Designing a minibinder against a rotifer caspase domain

How can one small protein satisfy exposed backbone, greasy side chains and a cluster of charges at once? That is the problem posed by this site on the peptidase C14 caspase domain-containing protein of Rotaria magnacalcarata.

Target sequence: MATRSKVNVMSQPLRKFALVIGIGDYESGEKLNNTQKDARDMLVKLDRMDFISDGPKLDLTCEEMKMALVNYEHSVREGDIVLFYFAGHGTQWEDQNFLISKDDDRMGADEIKNRAILIQKFLDDFNDHHPFVTILLLDCCRVYHLRNPKFKVALVHAKKINNSQSTGLN

Starting binder: SLDDLTEEEKAEILEEAQEIALELFESAIKKKEKESEDDDDIEREITVIIIHNGETHTLTLVR

The predicted pose of the binder on its target:
């Protein structure tokens, strides 16, 4: 299941890259029973859609999660379709959204910025590589507020459709 | 590079990305509806965000 596409040249199909993370075996907080399974199932669907991935990343520590994100960012080329899936705990701190890694003990107020993953930071980092489109799938237990005024998340009702695109409704 | 794509090619790729996101979102929501009776925690919600040309597009499904 190695990387299929190494070169993005003119007239070739755009590459699709995915990073899939599932964290459930939290050391301190509430353990989640389905996140690893959900991550594995997501990767199976993504593979059927020709996404390239280095396999699912399960139960990562903060250091491991940061390394996975950095490695993933460095693989992004201009024009790529980039997808990030996260299943686990999220939280808000000082009006910013963070993803929580498994080593979540001793997460005091002063440590969240260093011991949790700031969503906006990696979105900014990916944007610097000019992907054609970034798809973010956050499968989290907590409602969060977005900093970007154009980032409108329909968190009130997951089944409610309010789109700014030509997407069908049921 | 993006400069090498026609507007038609860009539209096709964006449509594919939207279809991928919708399919993944619907699959995950349907799975949660089926598994909700024995979930052990705060119900997880799925947020889908698409960023294209520096603009954010949100996919919200209503049933």
């Amino acid at each position: 299941m190695a990387t299929r596409s190494k070169v993005n040249v003119m007239s070739q199909p755009l590459r699709k890259f995915a990073l899939v993370i599932g964290i459930g075996d939290y050391e301190s907080g509430e353990k989640l029973n389905n996140t690893q399974k959900d991550a594995r199932d997501m990767l199976v669907k993504l593979d059927r859609m020709d996404f390239i991935s280095d396999g699912p990343k399960l139960d990562l520590t903060c250091e491991e999660m940061k390394m996975a994100l950095v490695n993933y960012e460095h693989s992004v080329r201009e024009g790529d379709i980039v997808l990030f899936y996260f299943a686990g705990h999220g939280t808000q701190w000082e009006d910013q959204n963070f993803l929580i890694s498994k080593d979540d003990d001793r997460m005091g107020a002063d440590e969240i910025k260093n011991r949790a993953i700031l969503i906006q930071k990696f979105l900014d980092d990916f944007n610097d590589h000019h992907p054609f489109v970034t798809i973010l799938l956050l499968d989290c237990c907590r409602v969060y507020h977005l900093r970007n005024p154009k980032f409108k998340v329909a968190l009130v009702h997951a089944k409610k459709i309010n789109n700014s695109q030509s997407t069908g409704l049921n | 590079s993006l400069d090498d794509l026609t507007e038609e090619e860009k539209a096709e790729i964006l449509e594919e990305a939207q279809e991928i996101a919708l399919e993944l979102f619907e699959s995950a929501i349907k799975k949660k509806e089926k598994e909700s009776e024995d979930d052990d925690d705060i119900e997880r919600e799925i947020t889908v965000i698409i960023i294209h040309n520096g603009e954010t597009h949100t996919l919200t499904l209503v049933r």

The 63-residue binder pairs its first strand with the target's backbone between Thr134 and Cys140. Its helix runs from target Phe132, past Met49, to the acidic Asp38, Asp41 and Asp139. Each round mutates the incumbent, the best design up to that point. All structures and binding effects here are model predictions, and experiments might show otherwise.

1. Q: Should Ala17Met/Ile50Ala be considered a gain-of-binding variant? A: No, predicted binding is neutral. In the helix, Met17 reaches beyond target Val133 to Lys16 and Ile81, while strand position 50 only grazes the target with either side chain. The binder resettles and its Glu16 loses a salt bridge to target Lys16, perhaps offsetting the added contact.

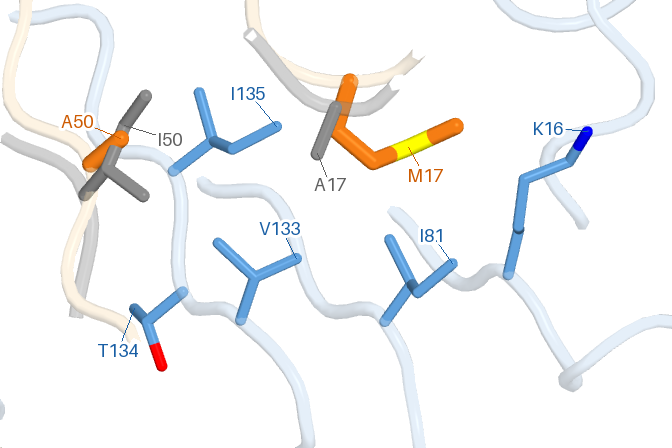
Ala17Met/Ile50Ala near target Lys16, Ile81 and Val133, with old side chains gray, new ones orange and target residues blue. Each close-up shows one of several predicted models, with close polar atoms joined by dashes; some don't hold up in repeat predictions, and the text doesn't count them.

2. Q: Does the binder bind the target better with Leu2Val/Asp4Glu/Glu23Leu? A: No, about the same in the model. Val2 keeps the loop against target Gly79 and Phe132, and the longer Glu4 settles against target Met10. Helix position 23 meets target Met49 as either glutamate or leucine, so extra greasiness seems to buy little there.

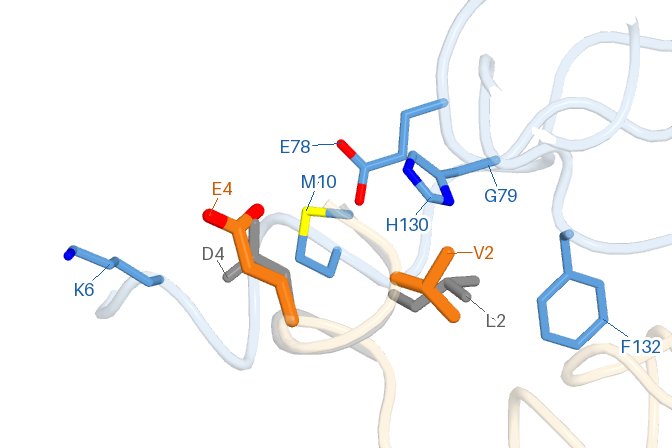
Leu2Val and Asp4Glu with target Met10, Gly79 and Phe132.

3. Q: Say we engineer Arg44Val/Ile51Thr into the binder. Gain, loss, or no real change in binding? A: A predicted loss. Both sit in the first strand. Valine gives up the arginine's salt bridges to target Asp38 and Asp139. Thr51 keeps its backbone hydrogen bond to target Thr134 but trades hydrophobic contact with Leu123 for Asn127. Either mutation could be responsible.

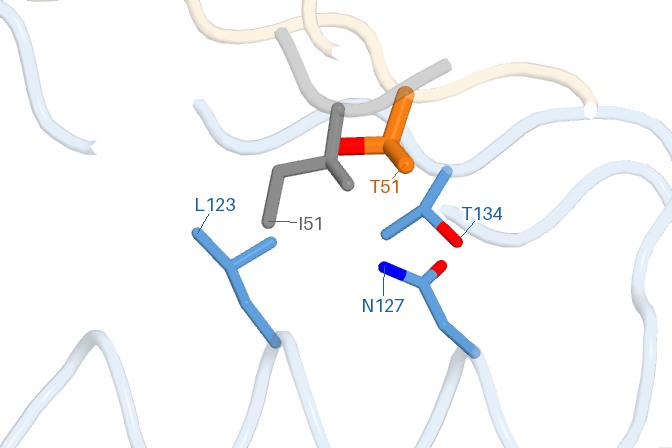
Ile51Thr with target Leu123, Asn127 and Thr134.

4. Q: Is Leu5Lys/Ile29Leu/Glu43Arg a gain-of-binding variant? A: No, the prediction is neutral. Lys5 finds target Leu14, helix position 29 stays out of the interface, and loop position 43 only brushes the target whichever charge it carries. Binder Ile42 meanwhile slips off target Cys141.

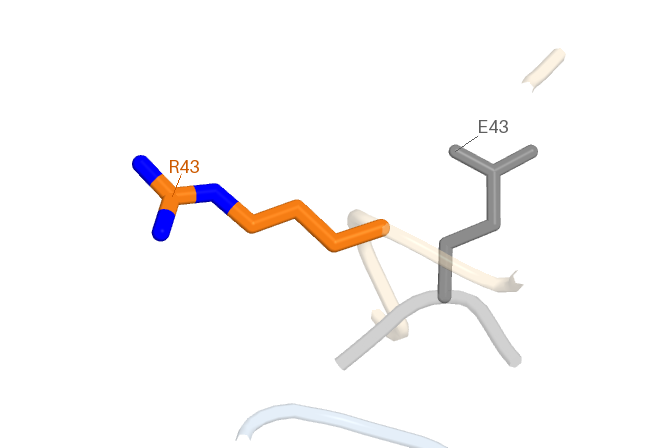
Glu43Arg, with the old binder laid onto the new pose and no target residue close enough to draw.

5. Q: Does the binder do better with Lys10Glu/Glu45Asp? A: No, computed binding is about the same. Helix position 10 rests against target Phe132 with either charge, presumably through its methylene groups. Strand position 45 keeps its hydrogen bond to target Cys140, which runs backbone to backbone and survives the shorter side chain.

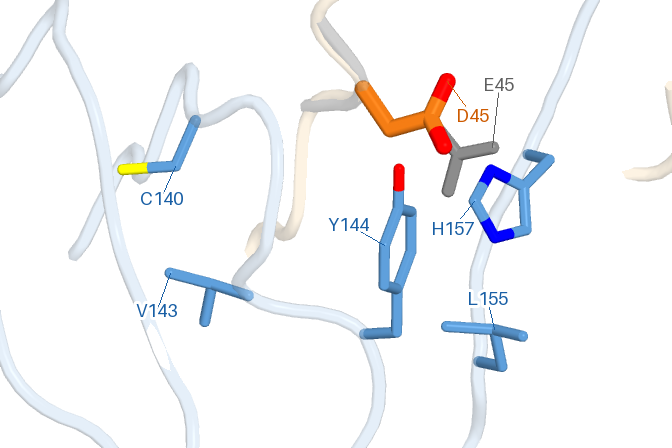
Glu45Asp with target Cys140, Val143 and Tyr144.

6. Q: Suppose we introduce Asp41Tyr/Glu43Ala/Leu61Val. Gain, loss, or no real change? A: No real change is predicted. Loop position 41 makes no lasting contact, and trimming 43 removes only a glancing one. In the second strand, Val61 and its neighbor Thr60 now meet target His157, to no evident benefit.

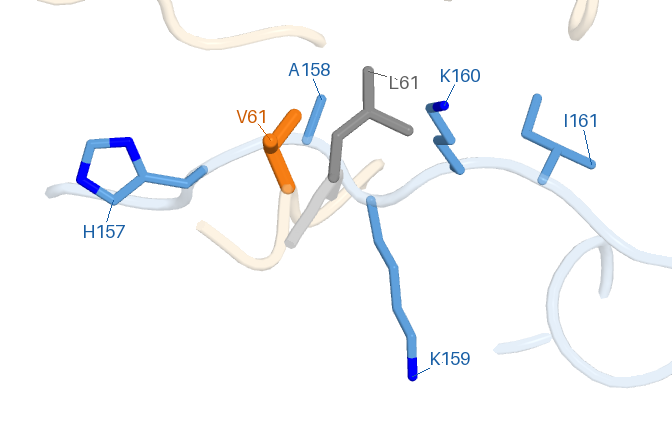
Leu61Val with target His157, Ala158 and Lys159.

7. Q: Should Asp41Met/Val48Phe count as a gain-of-binding variant? A: No, it is predicted to lose binding. Met41 stays clear of the target, like the aspartate before it, so suspicion falls on strand position 48. Valine touches target Leu137; phenylalanine adds Ile135, and the binder moves. The rigid ring may be too bulky here despite its extra contact.

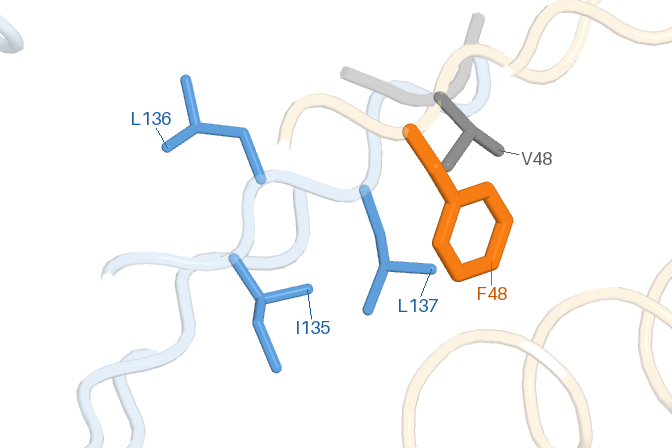
Val48Phe with target Ile135, Leu136 and Leu137.

8. Q: Does the binder bind better with Ala21Ile/Arg44Glu? A: No, far worse in the model. Ile21 presses against target Ile135, which alanine only grazes, and binder Ala17 leaves target Val133. Glu44 loses the arginine's contacts and brings negative charge near target Asp38 and Asp139. Crowding under the helix and charge repulsion are both plausible causes.

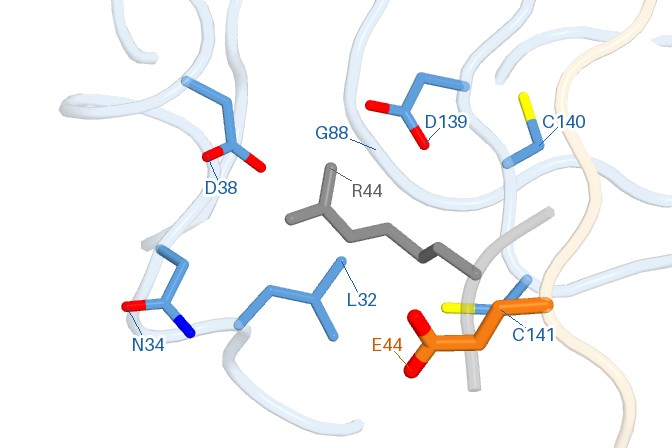
Arg44Glu with target Asp38, Asp139 and Cys141.

9. Q: Say we build in Ile49Val/Thr56Val/Val62Leu. Gain, loss, or no real change? A: No real change in computed binding. Val49 preserves the backbone hydrogen bond and side-chain contact with target Leu136. Positions 49 and 56 both let go of target Phe151, and Leu62 only skims target Arg147. The Phe151 contact therefore looks dispensable.

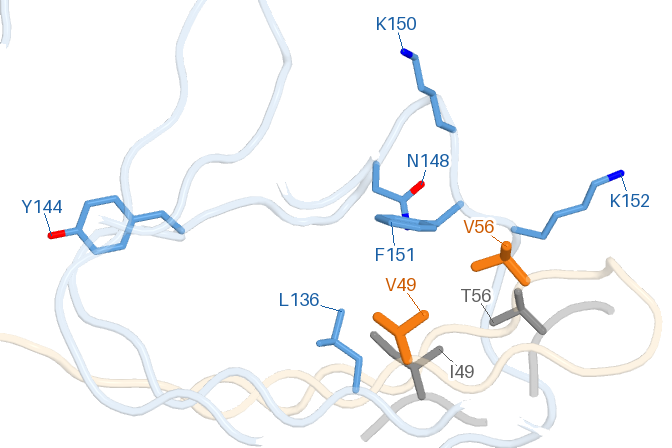
Ile49Val and Thr56Val with target Leu136 and Phe151.

10. Q: Is Asp41Thr/Val62Thr a gain-of-binding variant? A: No, modelled binding is neutral. Neither the loop position nor the second-strand position holds the target, before or after. As the binder readjusts, its Ile42 gains target Leu32 and its Glu16 loses the salt bridge to target Lys16.

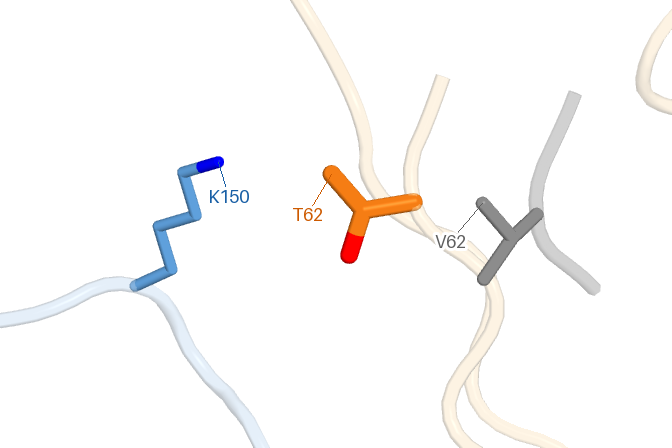
Val62Thr near target Lys150, with the old binder laid onto the new pose.

11. Q: Does the binder bind better with Ile20Glu/Ile42Arg/His52Asn? A: Yes, better by prediction, and this becomes the incumbent. In the helix, Glu20 gives up target Phe51, keeps Met49 and takes over the salt bridge to Lys16 from binder Glu16. Loop residue Arg42 loses the isoleucine's contact with target Cys141. At the strand's end, Asn52 no longer leans on target Phe132 but still hydrogen-bonds to its backbone. Binder Ala21 also settles onto target Ile135. Glutamate plausibly suits a spot between a methionine and a lysine, though no mutation is tested alone.

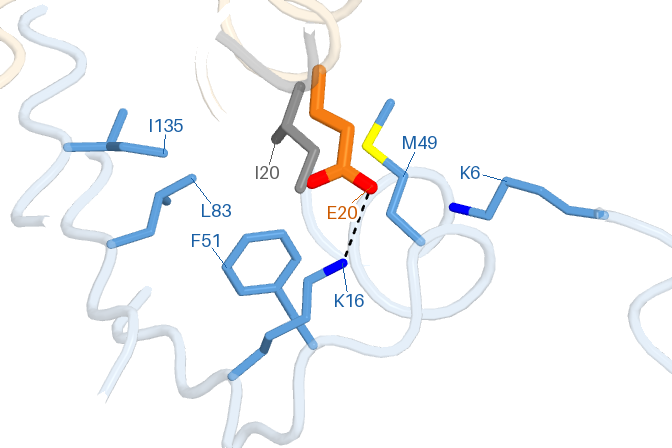
Ile20Glu with target Lys16, Met49 and Phe51.

12. Q: Suppose we add Ala21Leu/Glu45Asn. Gain, loss, or no real change? A: A large predicted loss. Leu21 touches target Ile135, as alanine already does, while Asn45 loses the backbone hydrogen bond to target Cys140. Binder Leu5, Lys10 and Leu24 also shed contacts. As in round 8, a larger residue at 21 may lever the helix away, but here the loosened strand could matter as much.

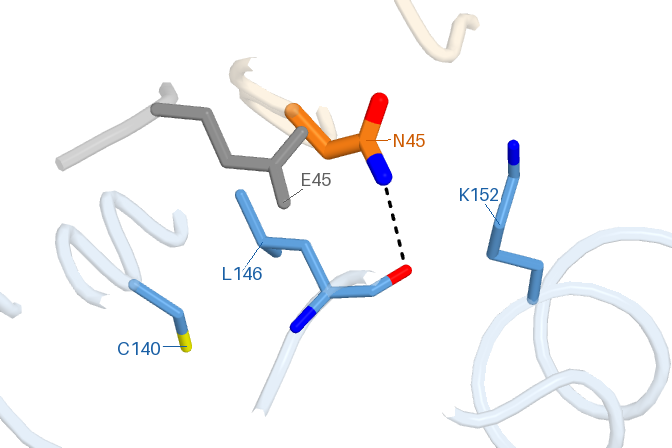
Glu45Asn with target Cys140, Leu146 and Lys152.

13. Q: Should Arg44Val/Val48Leu be considered a gain-of-binding variant? A: Yes, a large predicted gain, making it the incumbent. Val44 surrenders the salt bridges to target Asp38 and Asp139, and Leu48 only lightly touches target Ile135, Leu136 and Leu137. The new contacts lie elsewhere: the binder reseats, Phe25 replaces Leu24 against target Leu137, and Arg42 forms a salt bridge with target Glu30. Since Arg44Val also appears in the loss of round 3, its effect may depend on its companions, or Ile51Thr may have caused that loss. The contacts do not fully explain so large a gain.

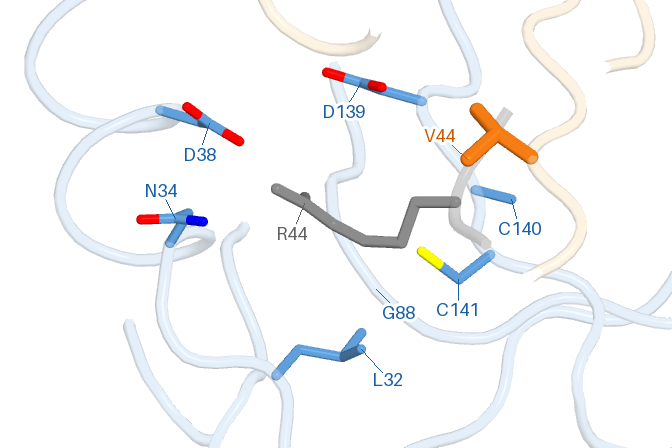
Arg44Val with target Asp38, Asp139, Cys140 and Cys141.

14. Q: Does the binder do better with Leu2Val/Ser27Asp? A: No, predicted binding is about the same. The shorter Val2 loses target Leu14 while keeping Gly79 and Phe132. In the helix, Asp27 adds a salt bridge to target Lys45, which serine merely touches. A surface ion pair may scarcely repay the water it displaces.

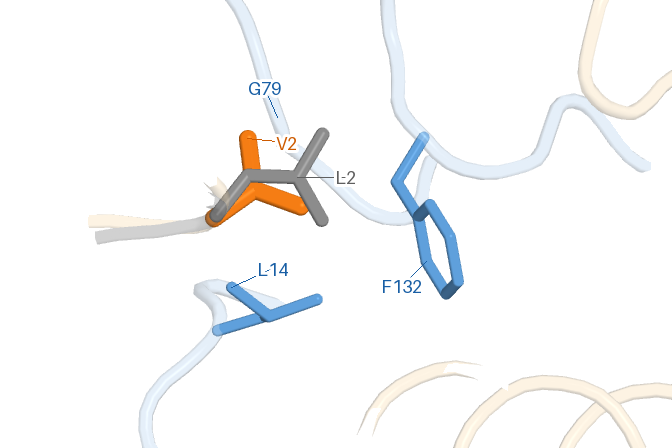
Leu2Val with target Leu14, Gly79 and Phe132.

15. Q: Say we engineer in Glu16Lys/Lys32Arg. Gain, loss, or no real change? A: No real change is expected. Helix position 16 no longer engages the target, so reversing its charge seems harmless. Arg32 makes the same salt bridges as lysine, to target Asp38 and Asp139, suggesting that either positive side chain serves.

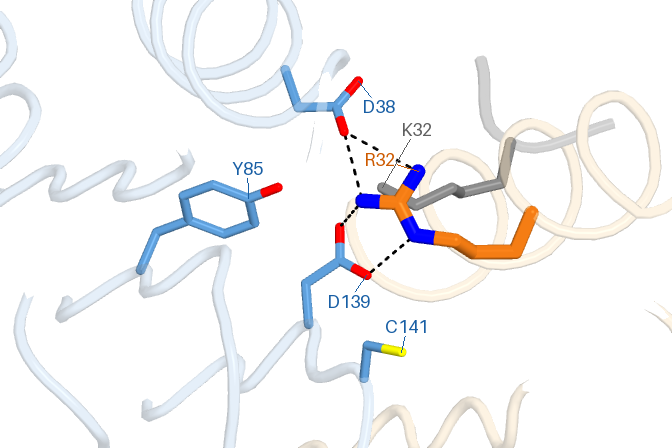
Lys32Arg with target Asp38, Tyr85 and Asp139.

16. Q: Is Ser27Asp/Lys32Arg a gain-of-binding variant? A: No, the model finds it neutral. Asp27 again pairs with target Lys45, and Arg32 keeps both target aspartates. Binder Glu35 gains a hydrogen bond to target Asn34 while Arg42 lies less closely against target Glu30, apparently an even exchange.

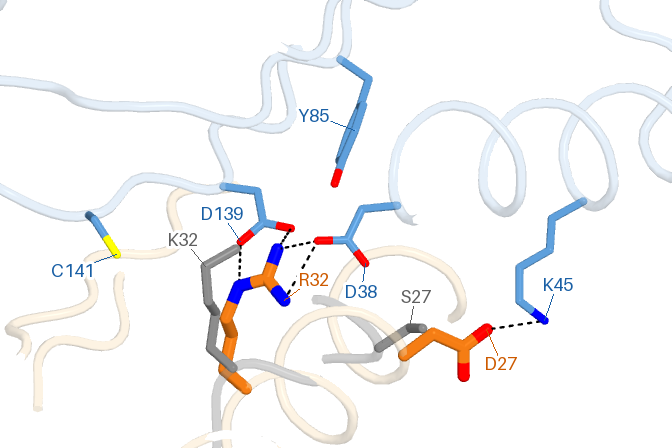
Ser27Asp/Lys32Arg with target Asp38, Lys45 and Asp139.

17. Q: Does the binder bind better with Ala28Val/Lys32Arg? A: No, about the same by prediction. In the helix, Val28 fills more space against target Asp139, but a carboxylate offers a hydrophobic side chain little. Arg32 retains its salt bridges, while binder Glu35 and Arg42 ease away from target Asn34 and Glu30, respectively.

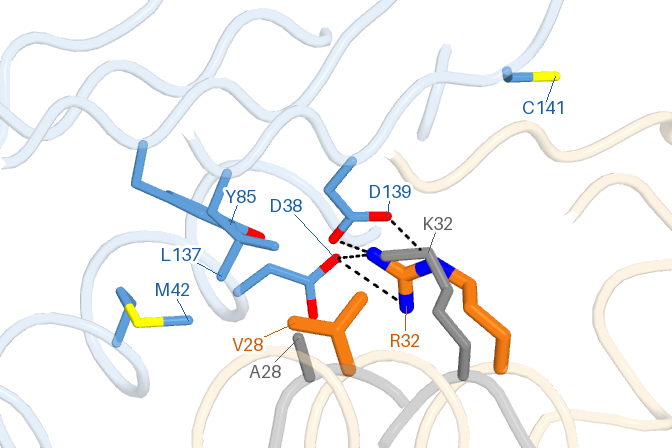
Ala28Val/Lys32Arg with target Asp38, Met42 and Asp139.

18. Q: Suppose we introduce Glu26Lys/Ser27Asp/Val62Thr. Gain, loss, or no real change? A: No real change in predicted binding. Helix position 26 and strand position 62 stay out of the interface. The salt bridge from Asp27 to target Lys45 forms once more, again without apparent benefit.

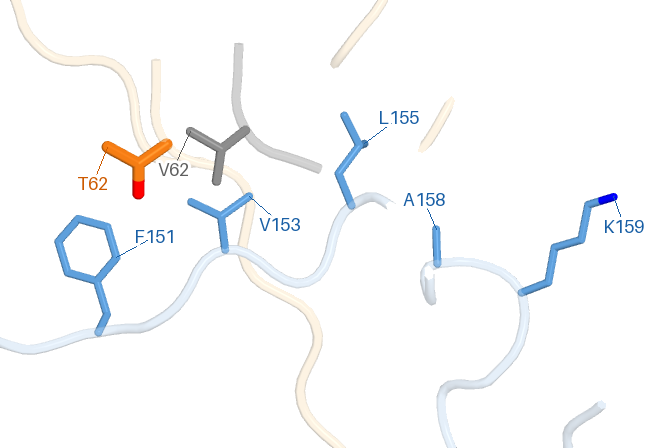
Val62Thr with target Phe151, Val153 and Leu155.

The best design overall comes from round 13 and carries Ile20Glu/Ile42Arg/Arg44Val/Val48Leu/His52Asn. It is predicted to bind far better than the starting binder, and its modelled interface is confident.

Final binder: SLDDLTEEEKAEILEEAQEEALELFESAIKKKEKESEDDDDREVEITLIIINNGETHTLTLVR

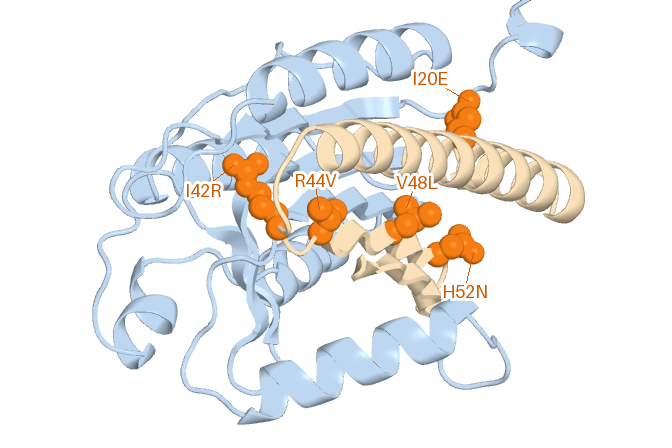
The final complex, with the target pale blue, the binder pale orange and side chains that differ from the start as orange spheres.

What does this target want? The predictions favor a continuous strand pairing, with binder positions 43, 45, 47, 49 and 51 bonded to the backbone of target Arg142, Cys140, Leu138, Leu136 and Thr134. Hydrophobic side chains complete that face, with binder Ile51 against target Leu123 and isoleucine or valine at 49 against Leu136. Valine at 44 and leucine at 48 are favored together, in a design that already has Glu20, Arg42 and Asn52.

The predictions also favor nonpolar contact along the helix and the loop before it: binder Leu2 and Ile13 against target Leu14 and Phe132, a small Ala21 against Ile135, Leu24 against Met42 and Met49, and Phe25 against Leu137. Charges complement the target, with binder Glu20 facing Lys16, Lys31 and a positive residue at 32 facing the aspartates, Arg42 facing Glu30, and Glu45 facing Arg142.

The substitutions to avoid, each seen only alongside another mutation, are a large residue at 21, phenylalanine at 48, glutamate at 44, asparagine at 45 and possibly threonine at 51. Changes at binder positions 26, 27 and 62 bring no predicted reward.